# Fitting a minibinder to a bacterial prolyl isomerase

The surface this binder covers has a phenylalanine-rich pocket, a patch of aliphatic side chains and prolines, and a scattering of polar and charged residues. It belongs to the FKBP-type 16 kDa peptidyl-prolyl cis-trans isomerase of Escherichia coli O6:H1.

Target sequence: SESVQSNSAVLVHFTLKLDDGTTAESTRNNGKPALFRLGDASLSEGLEQHLLGLKVGDKTTFSLEPDAAFGVPSPDLIQYFSRREFMDAGEPEIGAIMLFTAMDGSEMPGVIREINGDSITVDFNHPLAGQTVHFDIEVLEIDPALEA

Starting binder, 93 residues with four helices: PPPSREETLRSLLDAKERAGLFRNDPAARRRFANLMAIFASLFGSPDADPEAARRRRRAARFLYDRLASMDEESEVENFLRFLRRWLFGPLFR

Every structure and outcome here is a prediction, with no binding measurements behind it. Each round makes several swaps in the parent, the best binder so far.

## 1. What do N34A, I38F, S41R and F92I do?

Binder Asn34 and Ser41 hydrogen-bond to target Glu25 and Asp20. Ile38 rests on target Ala24 and Leu128, and Phe92 occupies the pocket.

Predicted binding is reduced, so the parent stays. Both hydrogen bonds disappear, and Ile92 meets the same pocket residues with a smaller side chain. Either change could be responsible.

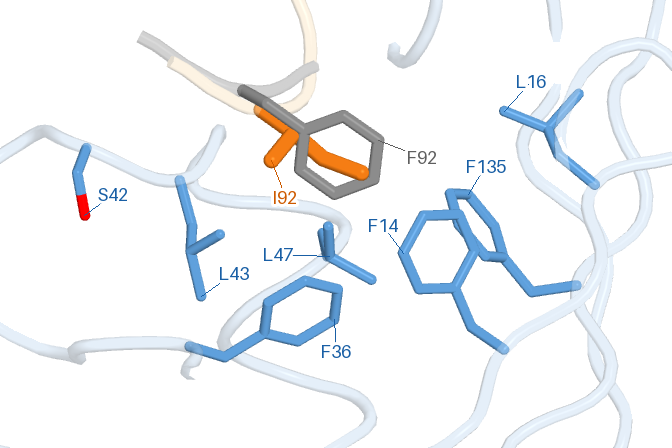
F92I, with the old side chain gray, the new one orange, and target residues including Phe14, Phe36 and Phe135 blue. Only one of the repeated predictions is pictured each time, with dashes for its possible hydrogen bonds; some don't hold up in repeat predictions, and the text doesn't count them.

## 2. How do R30H, L42I, R56V and F62Y fare?

Binder Arg30 touches target Asn29, Leu42 meets target Leu128, Arg56 grazes target Pro127, and Phe62 covers target Gly95 and Ala96.

This variant ranks lower and is dropped. Tyr62 lies against target Ile97 and Met98 and hydrogen-bonds to the Leu99 backbone, while binder His30 and Ile42 keep the old partners. The contacts offer no clear explanation.

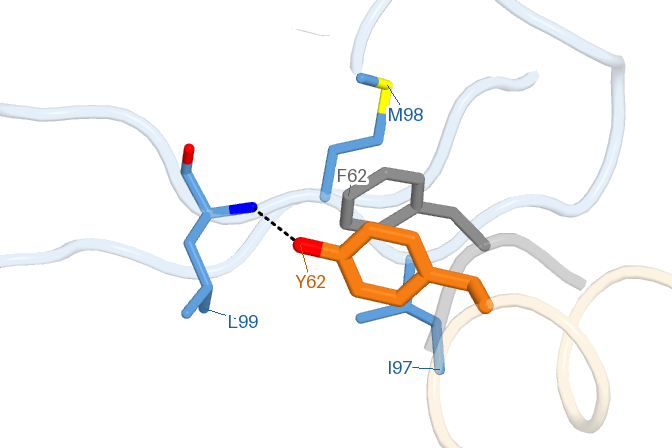
F62Y beside target Ile97, Met98 and Leu99, with the old binder overlaid on the new pose.

## 3. What comes of A37Q, I38T, S41A and L83A?

Binder Ala37 grazes target Thr22, Ile38 touches target Ala24 and Leu128, and Ser41 bonds to target Asp20. Leu83 has no lasting contact.

Predicted binding is improved, making this the parent. The binder shifts, with Gln37 hydrogen-bonding to target Asn29 and Thr38 to the target's Ala24 backbone. Polar groups may suit this edge, though no swap can be credited alone.

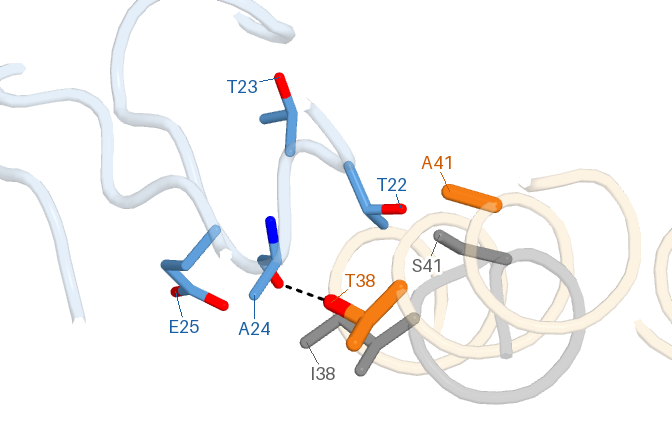
I38T and S41A along target Thr22 to Glu25, with the old binder overlaid.

## 4. What happens with S45A, R54E and R58A?

Binder Ser45 hydrogen-bonds to target Asp20 and Thr22, Arg54 has no steady partner, and Arg58 lies on target Gly95 and Val111.

The trio outperforms the parent in silico and is kept. Glu54 forms a salt bridge with target Arg113, and Ala58 nestles against target Ile97 and Val111. Removing two arginines probably suits a greasy patch bordered by positive charge.

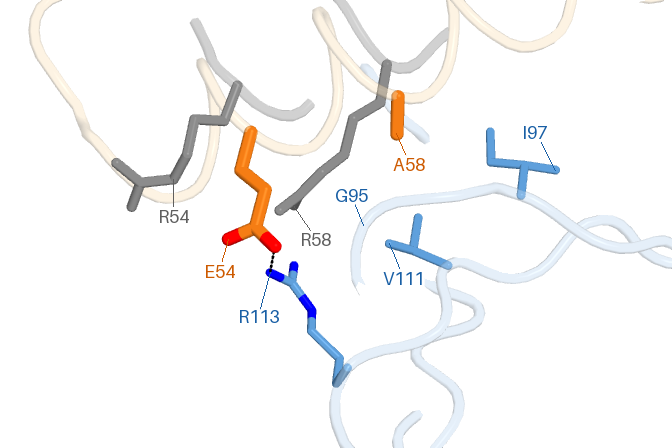
R58A and R54E with target Gly95, Ile97, Val111 and Arg113.

## 5. What about F43V, R56V, A58M and P90N?

Binder Phe43 brushes target Pro127, and Arg56 pairs with target Asp20. Ala58 touches target Ile97 and Val111, while Pro90 rests on target Phe70 and His126.

The predicted effect is strongly negative, and the parent stands. The binder cannot be placed reliably, so crowding at position 58 or lost proline rigidity are only guesses.

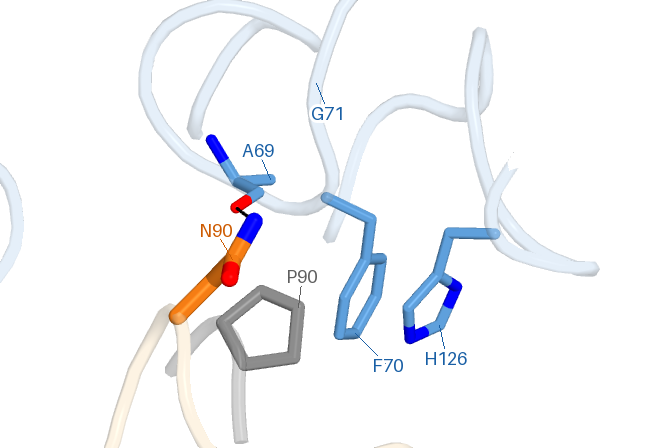
P90N with target Ala69, Phe70 and His126.

## 6. Where do L21A, T38R and A58R lead?

Binder Leu21 has no steady partner, Thr38 now only grazes target Ala24, and Ala58 sits on target Ile97 and Val111.

The design ranks far lower and is discarded. Arg38 gains a salt bridge to target Glu25 and Arg58 bonds to the target's Gly95 backbone, but binder Leu42 and Arg55 lose target Leu128 and Asp123, respectively. The long arginines may disturb neighboring packing.

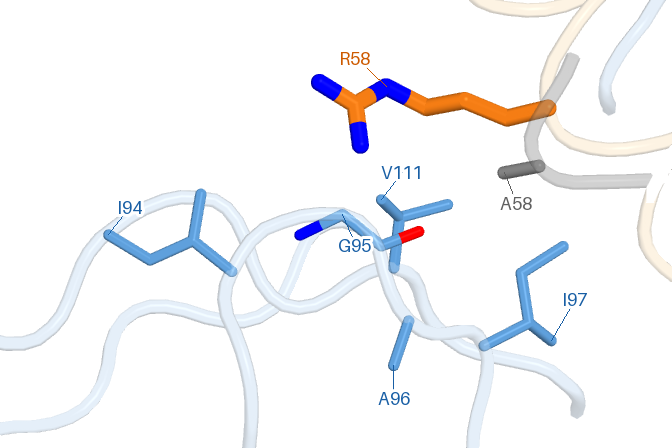
A58R with target Gly95, Ile97 and Val111.

## 7. What do A27E, N34S and E73P change?

Binder Asn34 brushes target Asn30, while Ala27 and Glu73 make no lasting contact.

Predicted binding is essentially unchanged, and the parent remains. None of the new residues engages the target steadily, which may explain the tolerance.

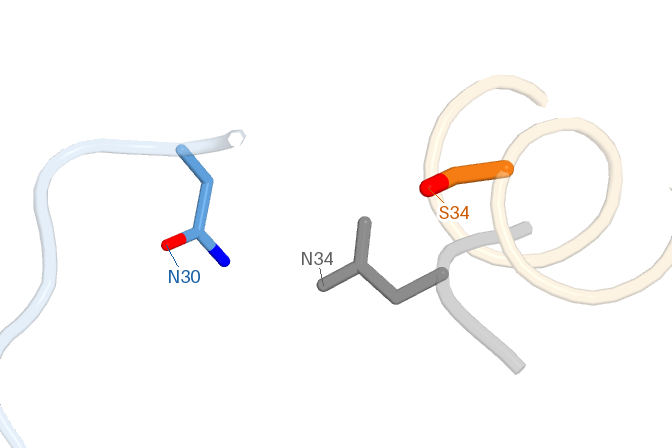
N34S near target Asn30.

## 8. How do R10E, A27E and A40L play out?

Binder Arg10, Ala27 and Ala40 all lack steady target partners.

The set is predicted to be harmless, but is not adopted. Glu27 now pairs with target Lys32, while binder Leu42 loses target Leu128, possibly offsetting the gain.

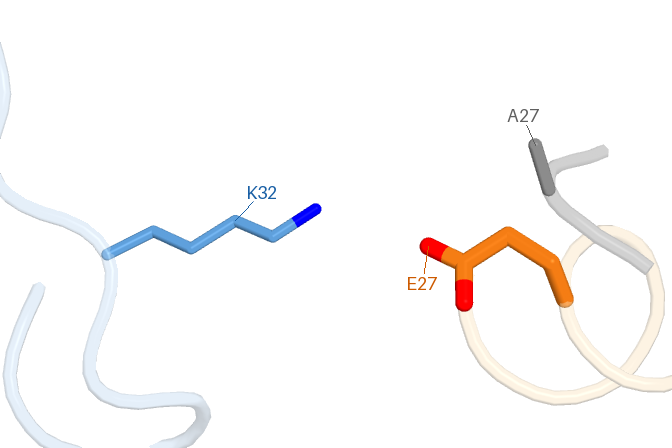
A27E near target Lys32, with the old binder overlaid.

## 9. What follows from A15S, N34S and M70A?

Of binder Ala15, Asn34 and Met70, only Asn34 reaches the target, lightly touching its Asn30.

The variant underperforms in silico and is set aside. Ser34 keeps that light touch, but binder Arg61 loses its salt bridge to target Glu93, and Phe92 loses target Leu43. Since round 7 tolerated N34S, the other swaps may be acting indirectly through the binder's fold.

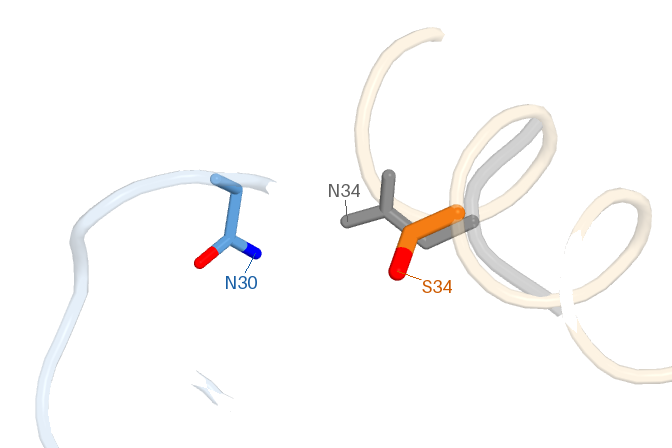
N34S beside target Asn30.

## 10. What do L42V, F82V, L87W and R93Q do?

Binder Leu42 touches target Leu18, Ala24 and Leu128, and Phe82 covers target Leu99, Glu107 and Pro109. Leu87 and Arg93 make backbone hydrogen bonds with target His126 and Ser42.

Predicted binding is sharply reduced, leaving the parent in place. No trustworthy pose emerges, but resizing several hydrophobic side chains together plausibly spoils the fit.

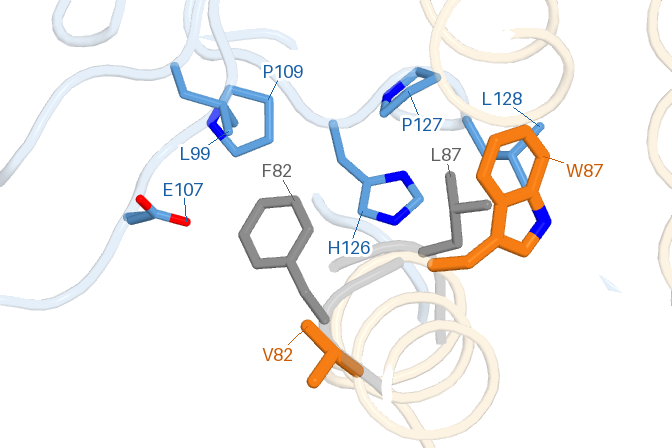
L87W and F82V with target Leu99, Pro109, His126 and Pro127.

## 11. How do T38I, F43L and S69A compare?

Binder Thr38 and Phe43 skim target Ala24 and Pro127, and Ser69 has no steady partner.

The predicted effect is neutral, so the parent holds. Ile38 also skims target Ala24, and Leu43 makes no lasting contact. The threonine hydroxyl from round 3 thus seems dispensable here.

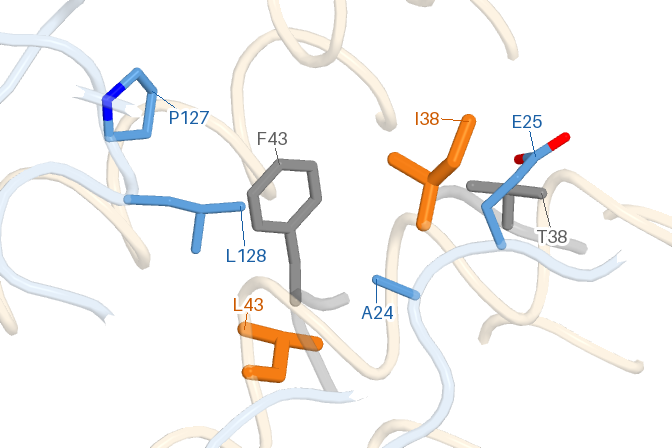
T38I and F43L with target Ala24, Glu25, Pro127 and Leu128.

## 12. What comes of T38Y, A59H and W86N?

Binder Thr38 grazes target Ala24, and Ala59 rests on target Pro127. Trp86 spans target Ile97, Pro109 and Pro127.

This combination is predicted to be very harmful and is dropped. Its placement is uncertain, though asparagine seems unlikely to replace tryptophan's broad hydrophobic face, and the added rings may crowd the interface.

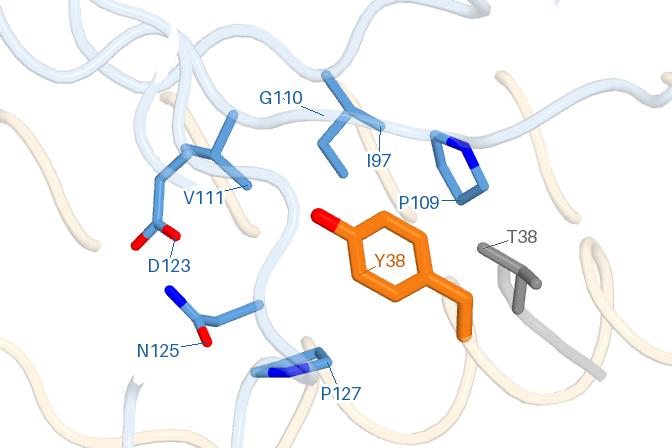
T38Y with target Ile97, Pro109, Val111 and Pro127, and the old binder overlaid.

## 13. What about E54D, W86V, L87M and P90M?

Binder Glu54 pairs with target Arg113. Trp86 and Leu87 press on target Pro127, and Pro90 on target Phe70 and His126.

The variant ranks far below the parent, which stays. There is no dependable pose to inspect, but losing Trp86 or Pro90 again accompanies a large drop, suggesting that this stretch needs its shape.

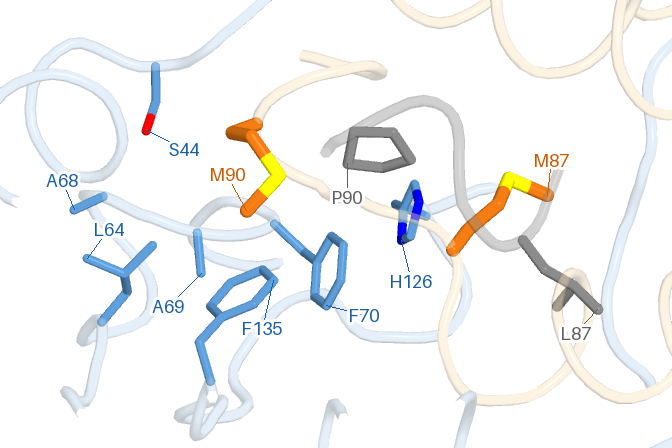
P90M and L87M with target Ala69, Phe70, His126 and Phe135.

## 14. What happens with A27E, F39G, F43L and S69R?

Binder Phe43 brushes target Pro127, while Ala27, Phe39 and Ser69 lack steady partners.

The predicted effect is positive, and this becomes the parent. Glu27 forms a salt bridge with target Lys32, and the other new residues make no lasting contact. Binder Arg30 and Ala45 gain hydrogen bonds to target Asn30 and Asp20. Earlier sets containing A27E or F43L were neutral, so F39G or S69R may contribute, perhaps by letting helix 2 settle differently.

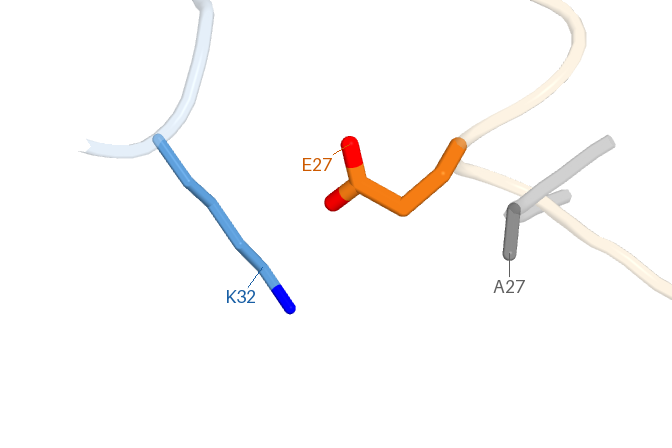
A27E beside target Lys32.

## 15. How do E27D, A41K, A59M and L87H fare?

Binder Glu27 pairs with target Lys32, Ala41 touches target Ala24, and both Ala59 and Leu87 lie against target Pro127.

Predicted binding is greatly reduced, and the swaps are discarded. The pose is unresolved, but larger residues may not fit where the alanines sat, and histidine may be too polar to replace leucine.

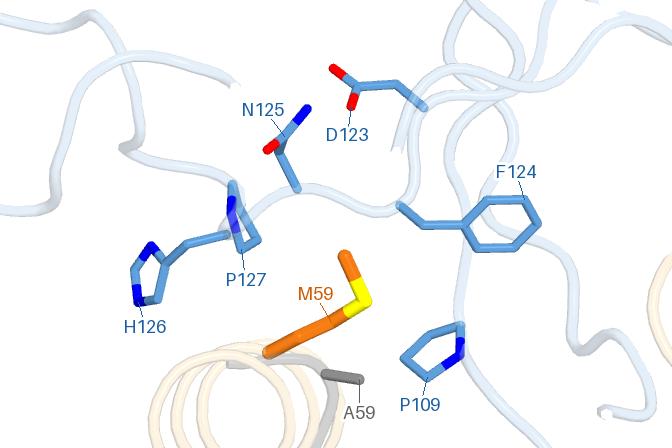
A59M with target Pro109, Asp123, Asn125 and Pro127, and the old binder overlaid.

## What does this target want?

The best design comes from round 14 and ranks far above the start in predicted binding. It carries A37Q, I38T, S41A and L83A from round 3, S45A, R54E and R58A from round 4, and A27E, F39G, F43L and S69R.

Final sequence: PPPSREETLRSLLDAKERAGLFRNDPEARRRFANLMQTGAALLGAPDADPEAAERRRAAARFLYDRLARMDEESEVENFLRFARRWLFGPLFR

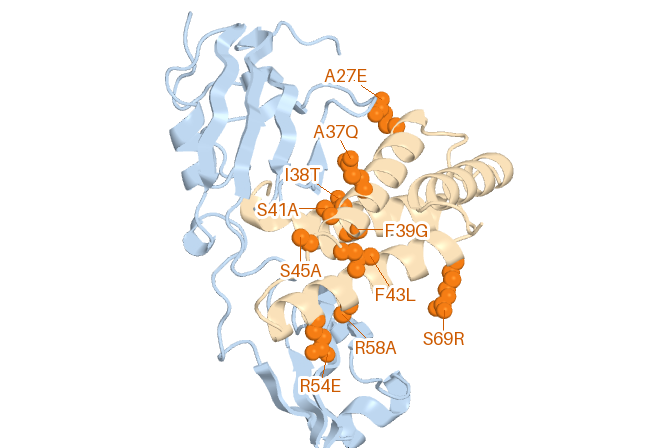
The final complex, with the target pale blue, the binder pale orange, and side chains that differ from the start as orange spheres.

The predictions favor keeping the binder's hydrophobic C-terminal stretch. Phe82, Trp86 and Leu87 cover the patch around target Pro109 and Pro127. Binder Phe88, Pro90 and Leu91 gather around target Phe70, and Phe92 sits among target Phe14, Phe36 and Phe135.

Around that core, they favor alanine at binder positions 41, 58 and 59, threonine or isoleucine at 38, and glutamates at 27 and 54 facing target Lys32 and Arg113.

They disfavor long or aromatic side chains at binder positions 38, 41, 58 and 59, along with the replacements tried at 82, 86, 87, 90 and 92. Because every swap came in a group, each of these preferences remains an inference.